# Shaping a helical minibinder against MAF1

A surface that mixes acidic side chains, exposed hydrophobic groups and loops asks several things of a binder: it must accommodate charge, cover nonpolar patches and replace the hydrogen bonds that polar groups make with water. This site on metazoan MAF1, a repressor of RNA polymerase III transcription, posed that problem for a 79-residue minibinder.

Target sequence: MKLLDNLNLEFISDALSVETGDCRIEGRIESYSCKMAGHDKRLFKSLSNEPGMAPNDLQALSPPTDTHSPSRQHSDEGEGPLCDTISTKTLFYLISTLNASFQPDYDFSNAKSDEFSKEPSLQWVMNAVDSQLFAALGEQYSGLKTQLWSTADEEISLADCHIYSYNPDLSCDPFGEEGCIWSFNYFLYNHKMKRILFFTCKATR

Starting binder: MSLFDRLVDEAVDFMRRKLAEAAREGREVSLLEIEEEFEEEALRRLPGLDDGDPDLIAVMFWEIVKEAHRRLRRERRAQ

Folding the sequences together gives this model.
């Protein structure tokens, strides 16, 4: 992954770094070119060839510990019936984006596919972001909202994106319980442009 | 306890039941299917809840279901 220069995104990111009352907001919006270098291929192979981690096994709910009597034959006990599968190549780029954005202090190479979700629509993502940032920043966000989404659209062509979210289980990442109140992590992936716009934000006490 | 927190607790139980049912029937289910079914049931039980913007209500239930899924993952890893 290669971070792309964009002064308008840098301005928006700076505007989303704010102290309010009794919390601190830290927001970033970054544009990445999807590139697979030689060392990135080790991560890709790890995701593809891990024993019990074949491409179709990267996402599964684990059955409850005492569920050893499958009454149905579809989906075995180790995978569960949840069918929200993210392709190995897409998962590779999402993890690589996290690693590039949070280097050198954090390594997301062990992130599980079930910590990621495909978002149903752009409008749901925009509504979720706008609601969260308006609740946190009020009028400061009202003045920023149009610029945020117009700049994002200029960079990534929002209507052509597939959108993913990262919802971590809390261990070994910057979104852990160090006073973190809330966070969001969205990846706007334009396959034709081979670019990911990464929007990350957290509030801490 | 907030309404959001109550709905997340209910969504965890709902999701657990739906996944167990799907496993017994040998079928798959998506997270979005779970959201749509849970939202429909919740709105039947809580009629004042649909007085707002339908699009914002759908987003709220999607966020509820994503959080419920995160809690279910945490439960299984804590075992």
């Amino acid at each position: 992954m290669k971070l792309l220069d964009n002064l308008n995104l840098e301005f928006i990111s700076d505007a989303l770094s704010v102290e309010t009352g009794d919390c601190r907001i830290e927001g970033r919006i970054e544009s990445y070119s999807c590139k697979m270098a030689g060392h990135d291929k080790r991560l890709f192979k790890s995701l593809s060839n891990e024993p019990g981690m074949a491409p179709n096994d990267l996402q599964a709910l684990s059955p409850p510990t005492d569920t050893h009597s499958p009454s149905r034959q579809h989906s075995d006990e180790g995978e569960g019936p949840l069918c929200d599968t993210i392709s190995t190549k897409t998962l590779f780029y999402l993890i690589s984006t996290l690693n590039a954005s949070f280097q050198p202090d954090y390594d997301f190479s062990n992130a599980k596919s079930d910590e990621f979700s495909k978002e149903p629509s752009l409008q749901w993502v925009m509504n979720a972001v706008d609601s969260q940032l308006f609740a946190a920043l009020g009028e400061q966000y009202s003045g920023l909202k149009t610029q945020l989404w117009s700049t994002a659209d200029e960079e990534i062509s929002l209507a052509d994106c597939h959108i993913y979210s990262y919802n971590p289980d809390l261990s070994c990442d910057p979104f852990g319980e160090e006073g973190c109140i809330w966070s969001f992590n969205y990846f706007l992936y334009n396959h034709k442009m081979k670019r990911i716009l990464f929007f990350t934000c957290k509030a801490t006490r | 306890m907030s309404l959001f927190d109550r709905l997340v607790d209910e969504a965890v139980d709902f999701m657990r039941r739906k996944l167990a049912e799907a496993a017994r029937e040998g079928r798959e289910v998506s997270l979005l299917e779970i959201e749509e079914e849970f939202e429909e049931e919740a709105l039947r039980r809580l009629p004042g809840l649909d007085d707002g913007d339908p699009d914002l209500i759908a987003v709220m239930f999607w966020e509820i279901v994503k959080e419920a899924h995160r809690r279910l993952r945490r439960e299984r890893r804590a075992q």

All structures and outcomes here came from prediction, not measurement. Each step mutated the template, the best binder so far. Residues belong to the binder unless marked as the target's.

## 1. L56A

L56, in helix 4, lay against target N127. With alanine there, the modelled interface deteriorated. The binder adopted a different pose, with A56 against target P81, so leucine may have helped favor the original arrangement.

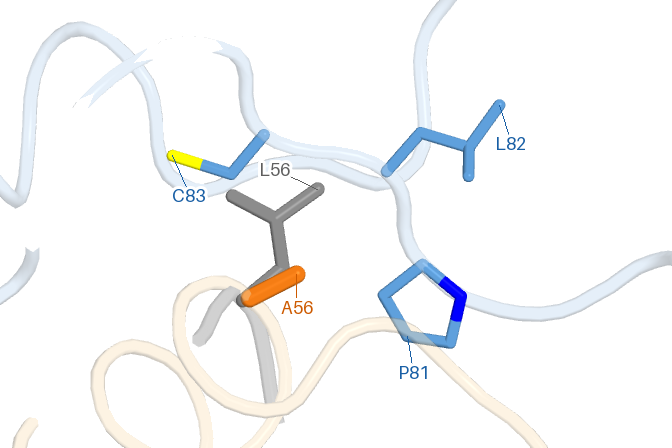
L56A near target P81, L82 and C83, with the old binder overlaid on the new pose (old side chain gray, new orange, target blue). The close-ups each come from a single predicted structure, whose polar contacts are dashed; the text goes by what most predictions agree on, which may be fewer bonds.

## 2. E63F and R74W

In helix 4, E63 sat near the like-charged target E119, and R74 grazed target D169. Predicted affinity was far lower for the double mutant, which could not be placed reliably. The added aromatic bulk may have outweighed any relief of charge repulsion.

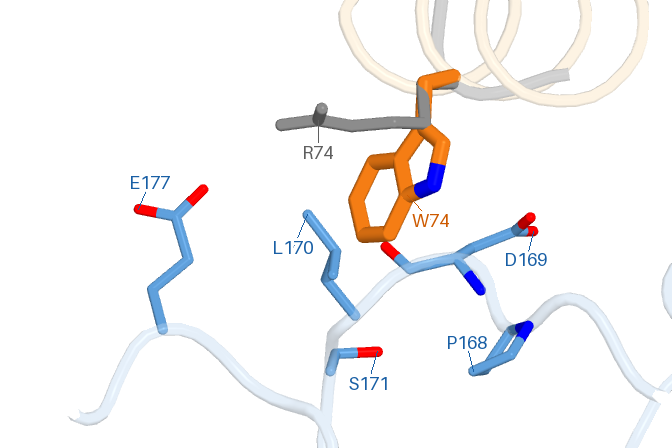
R74W overlaid on the earlier pose, near target P168, D169 and L170.

## 3. L31N and D55K

The backbone of L31, in helix 2, hydrogen-bonded to target D84, while D55, in helix 4, brushed target N127. The pair was predicted to be strongly deleterious. No dependable pose emerged to show which mutation was responsible.

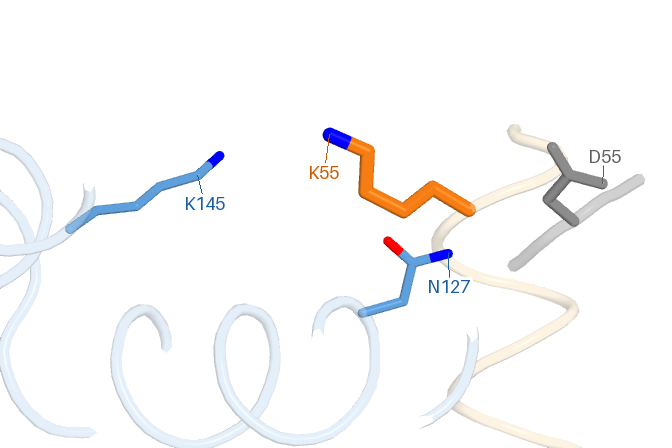
D55K overlaid on the earlier pose, near target N127 and K145.

## 4. R24P

R24, in helix 1, had no consistent target contact. The mutant was predicted to bind more weakly. P24 also lacked a steady partner, but the pose shifted, perhaps because proline, having no backbone NH, disturbed the helix.

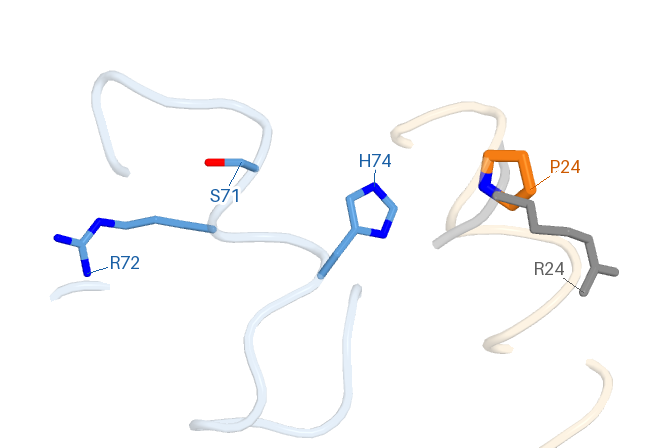
R24P with target S71, R72 and H74.

## 5. E25W and L56H

E25, in helix 1, made no lasting contact, whereas L56 rested on target N127. Predicted affinity was essentially unchanged, and the template stayed. In a different pose, W25 remained unengaged and H56 skimmed target L82 and C83. Similar outcomes can thus conceal different geometries.

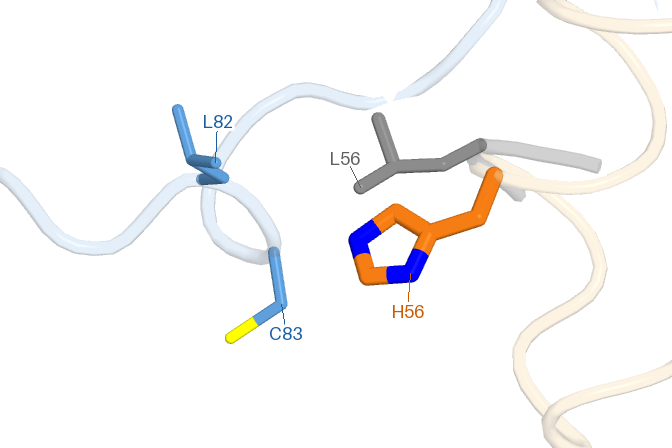
L56H near target L82 and C83, with the old binder overlaid on the new pose.

## 6. E28R and S30A

In the loop after helix 1, E28 leaned on target C83, and S30 lightly touched target L82, C83 and D84. The modelled interface improved, and this variant became the template.

The pose shifted, with R28 lying against target P81 and C83 and hydrogen-bonding to the backbone of target P81 and L82. A30 kept serine's light contacts. Arginine can donate hydrogen bonds to carbonyls, as glutamate cannot, which may explain the gain, although neither mutation was tested alone.

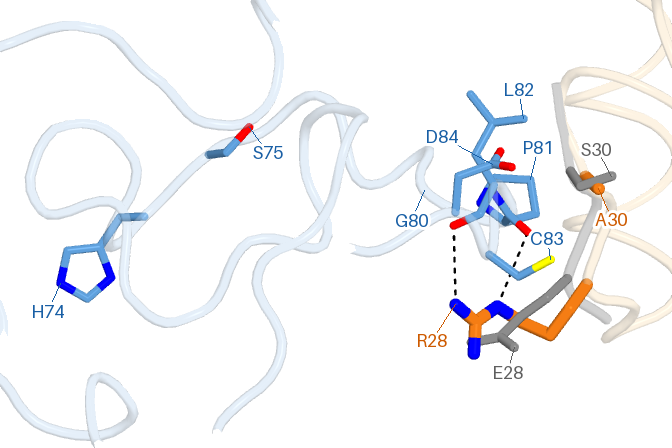
E28R and S30A beside target P81, L82, C83 and D84.

## 7. L32D and E35D

In helix 2, L32 covered target P120 and W124, and E35 just reached the same tryptophan. These mutations were expected to reduce affinity sharply, and no reliable pose was found. Burying a carboxylate against nonpolar rings was probably costly, and aspartates may also have weakened the helix.

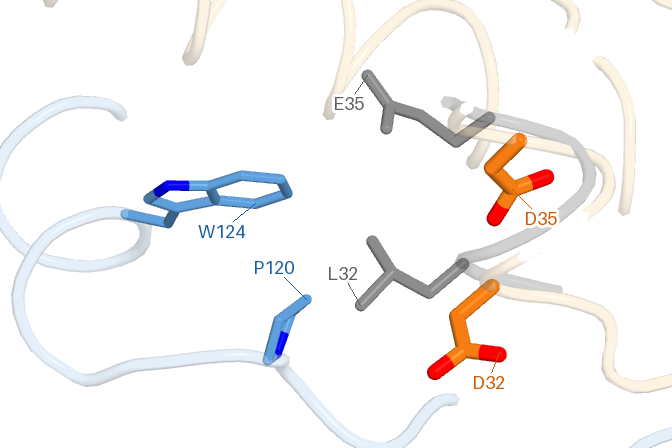
L32D and E35D overlaid on the earlier pose, near target P120 and W124.

## 8. L56Y, K66L and Q79V

L56 contacted target N127, K66 in helix 4 formed a salt bridge with target E119, and the terminal Q79 had no regular partner. The modelled interface deteriorated greatly. In a different pose, Y56 grazed target L58, while L66 and V79 made no steady contact. Losing the salt bridge was a plausible contributor.

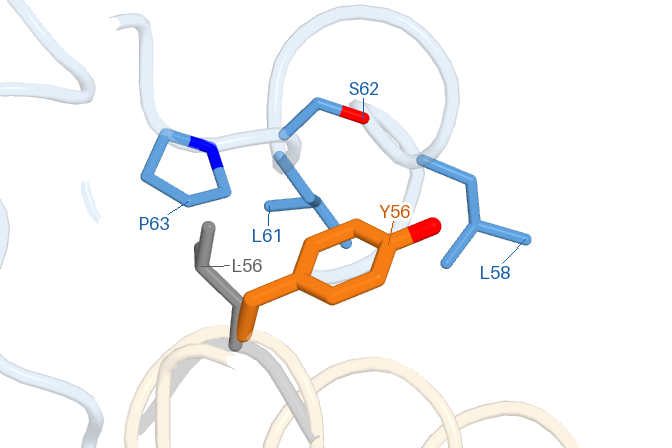
L56Y near target L58 and L61, with the old binder overlaid on the new pose.

## 9. V29S

Loop residue V29 made backbone-to-backbone hydrogen bonds with target P81 and C83. The serine variant was predicted to bind much more weakly. Those bonds persisted, so the contacts did not explain the loss. Valine's branched, nonpolar side chain may have stabilized the loop's shape.

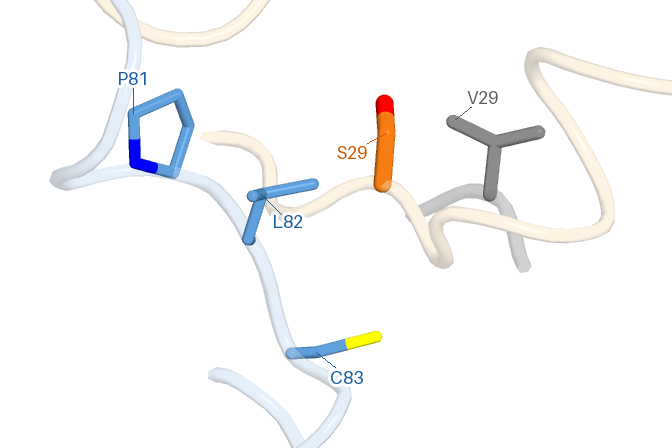
V29S beside target P81, L82 and C83.

## 10. A58G

A58, in helix 4, rested against target W124. Removing its methyl group was predicted to be neutral, and the template was retained. G58 only brushed the ring, suggesting that this contact contributed little.

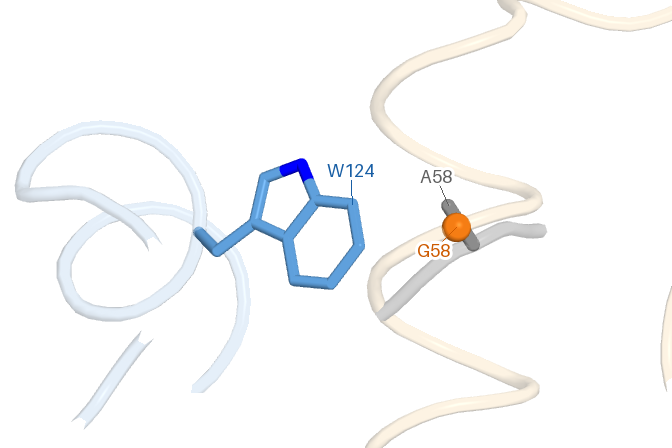
A58G beside target W124.

## 11. V59A

V59, also in helix 4, packed against target W124 and A128. Predicted affinity was higher with alanine, which entered the template. A59 still met the tryptophan, while D55 gained contact with target Q123, and E63 with target A128. The smaller side chain probably let the helix settle closer.

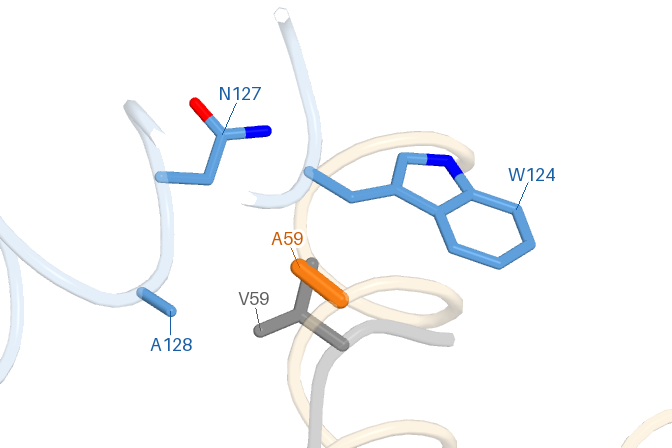
V59A with target W124, N127 and A128.

## 12. R28Q, L56F and R70Y

R28 hydrogen-bonded to the backbone of target P81 and L82, L56 touched target N127, and R70 in helix 4 lay along target P168 and D169. The combination was predicted to be highly deleterious.

Q28 kept its packing but lost the hydrogen bonds, F56 still met target N127, and Y70 retained only target P168. K66 gained packing against target E119, but E63 lost a hydrogen bond to target Y186. The polar losses may together have driven the decline.

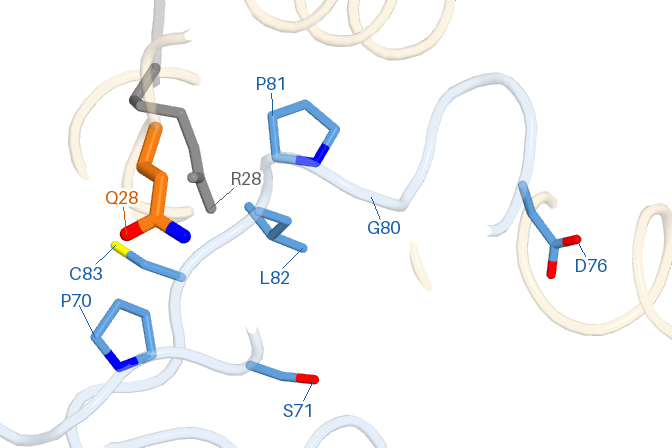
R28Q with target P81, L82 and C83.

## 13. R27W, R28L and L31Y

Loop residue R27 skimmed target P81, R28 bonded to the backbone of target P81 and L82, and the L31 backbone bonded to target D84. Predicted affinity fell steeply, leaving no trustworthy pose. Leucine cannot supply arginine's side-chain hydrogen bonds, though the new aromatics may also have interfered.

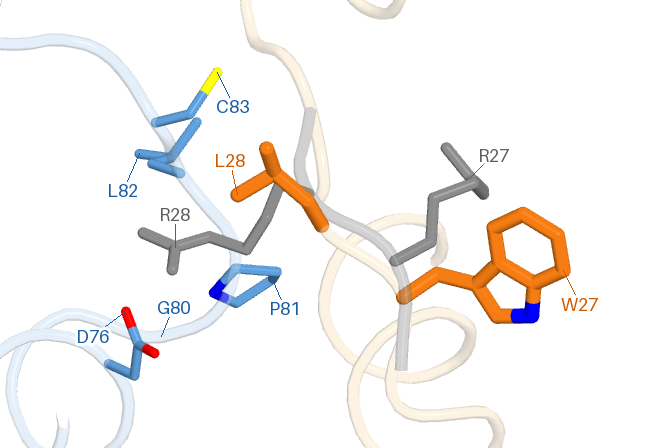
R27W and R28L overlaid on the earlier pose, near target P81, L82 and C83.

## 14. A22S, L31K and E35K

A22, in helix 1, sat against target P81, L31 bonded through its backbone to target D84, and E35 grazed target W124. The triple mutant was predicted to bind more tightly and became the template.

S22 preserved alanine's contact. K31 kept the backbone bond, packed against target L82 and D84, and hydrogen-bonded to target S117, while K35 lay on target W124. Lysine's long nonpolar stem and positive tip probably suited this acidic, partly hydrophobic surface, but no single mutation could be credited.

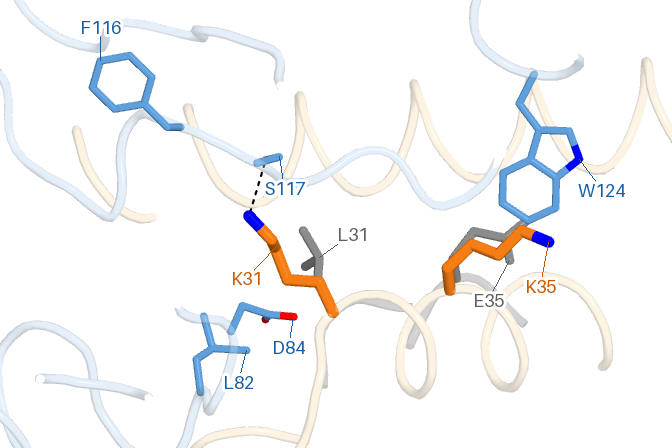
L31K and E35K with target L82, D84, S117 and W124.

## 15. E63P and R73E

E63, although near target E119, touched target A128 and hydrogen-bonded to target Y186. R73, further along helix 4, formed a salt bridge with target D169, bonded to the backbone of target D114 and N167, and contacted target E115. The modelled interface deteriorated severely.

The pose shifted: P63 had no stable contact, and E73 lay against target L58, Q59 and D114. K66 and R70 gained hydrogen bonds to target N167, but L32 and K35 left target W124, and D55 left target Q123. Charge reversal beside an acidic patch and proline within a helix were both plausible causes.

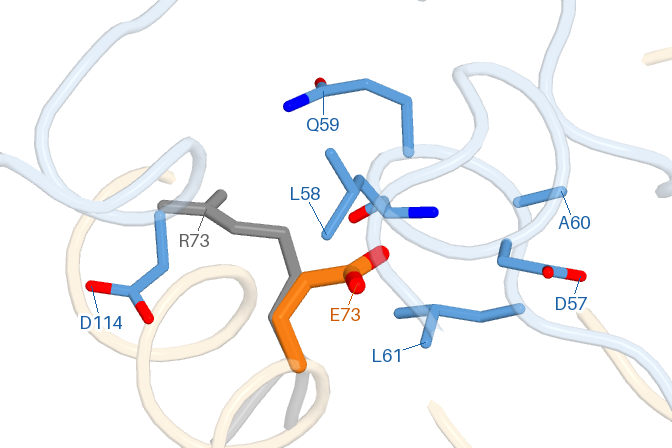
R73E near target L58, Q59 and D114, with the old binder overlaid on the new pose.

## 16. A30S, A58G and E63Q

A30 brushed target L82, C83 and D84, A58 met target W124, and E63 engaged target A128 and Y186 near target E119. Predicted affinity hardly moved, so the template stood.

S30 and G58 made only light contacts, and R70 lost its packing against target D169. Q63 kept glutamate's packing and hydrogen bond without the like charge. That repulsion was perhaps minor, or its relief was offset by the losses.

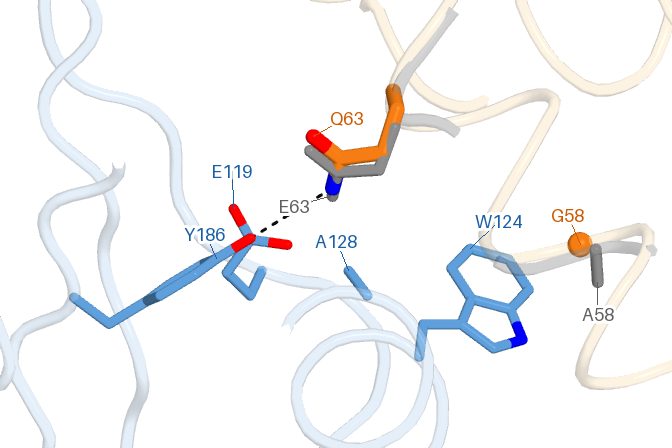
E63Q and A58G with target E119, W124, A128 and Y186.

## 17. A59S and R70K

A59 contacted target W124, and R70 lay along target N167, P168 and D169. The pair was predicted to be neutral and was not carried forward. S59 kept the tryptophan contact, while K70 only skimmed arginine's partners. A small residue apparently sufficed at 59, and close packing at 70 seemed dispensable.

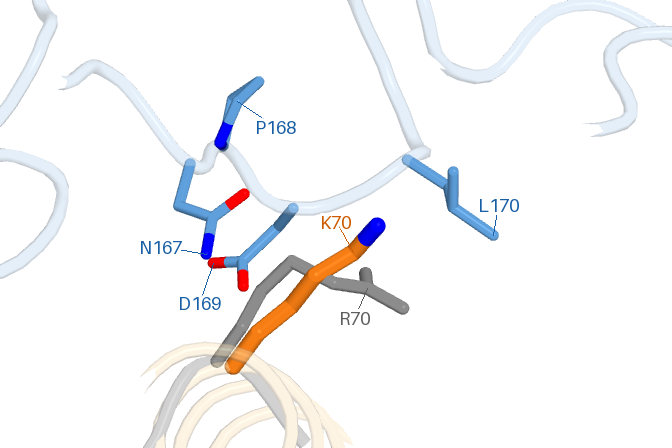
R70K beside target N167, P168 and D169.

## What the predictions favor

The best design was the template from step 14, carrying A22S, E28R, S30A, L31K, E35K and V59A. Its interface was modelled with confidence, and its predicted affinity was far higher than the starting binder's.

Final binder: MSLFDRLVDEAVDFMRRKLAESAREGRRVAKLEIKEEFEEEALRRLPGLDDGDPDLIAAMFWEIVKEAHRRLRRERRAQ

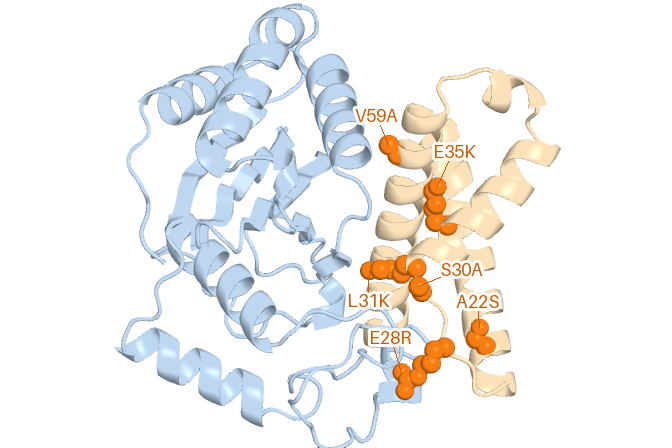
The final complex, with the target pale blue, the binder pale orange and the mutated side chains as orange spheres.

Along the target loop from P81 to D84, the predictions favor valine at 29, whose backbone pairs with the target's, flanked by long, positive side chains at 28 and 31. Both of these arrived with other mutations, and R28 ended up against target A60 and C83 without its earlier hydrogen bonds.

Around target P120 and W124, they favor nonpolar contact from L32 and the stem of K35, with a small residue at 59. W62 covered both target rings and hydrogen-bonded to target E119, but was never varied.

Opposite target E119 and D169, they favor keeping the salt bridges of K66, R73 and the untested R77, with glutamate or glutamine at 63 reaching target Y186. They argue against serine at 29 and proline in the helices and, less certainly because these came in combination, against acids at 32 or 73 and hydrophobic replacements at 28, 63 or 66.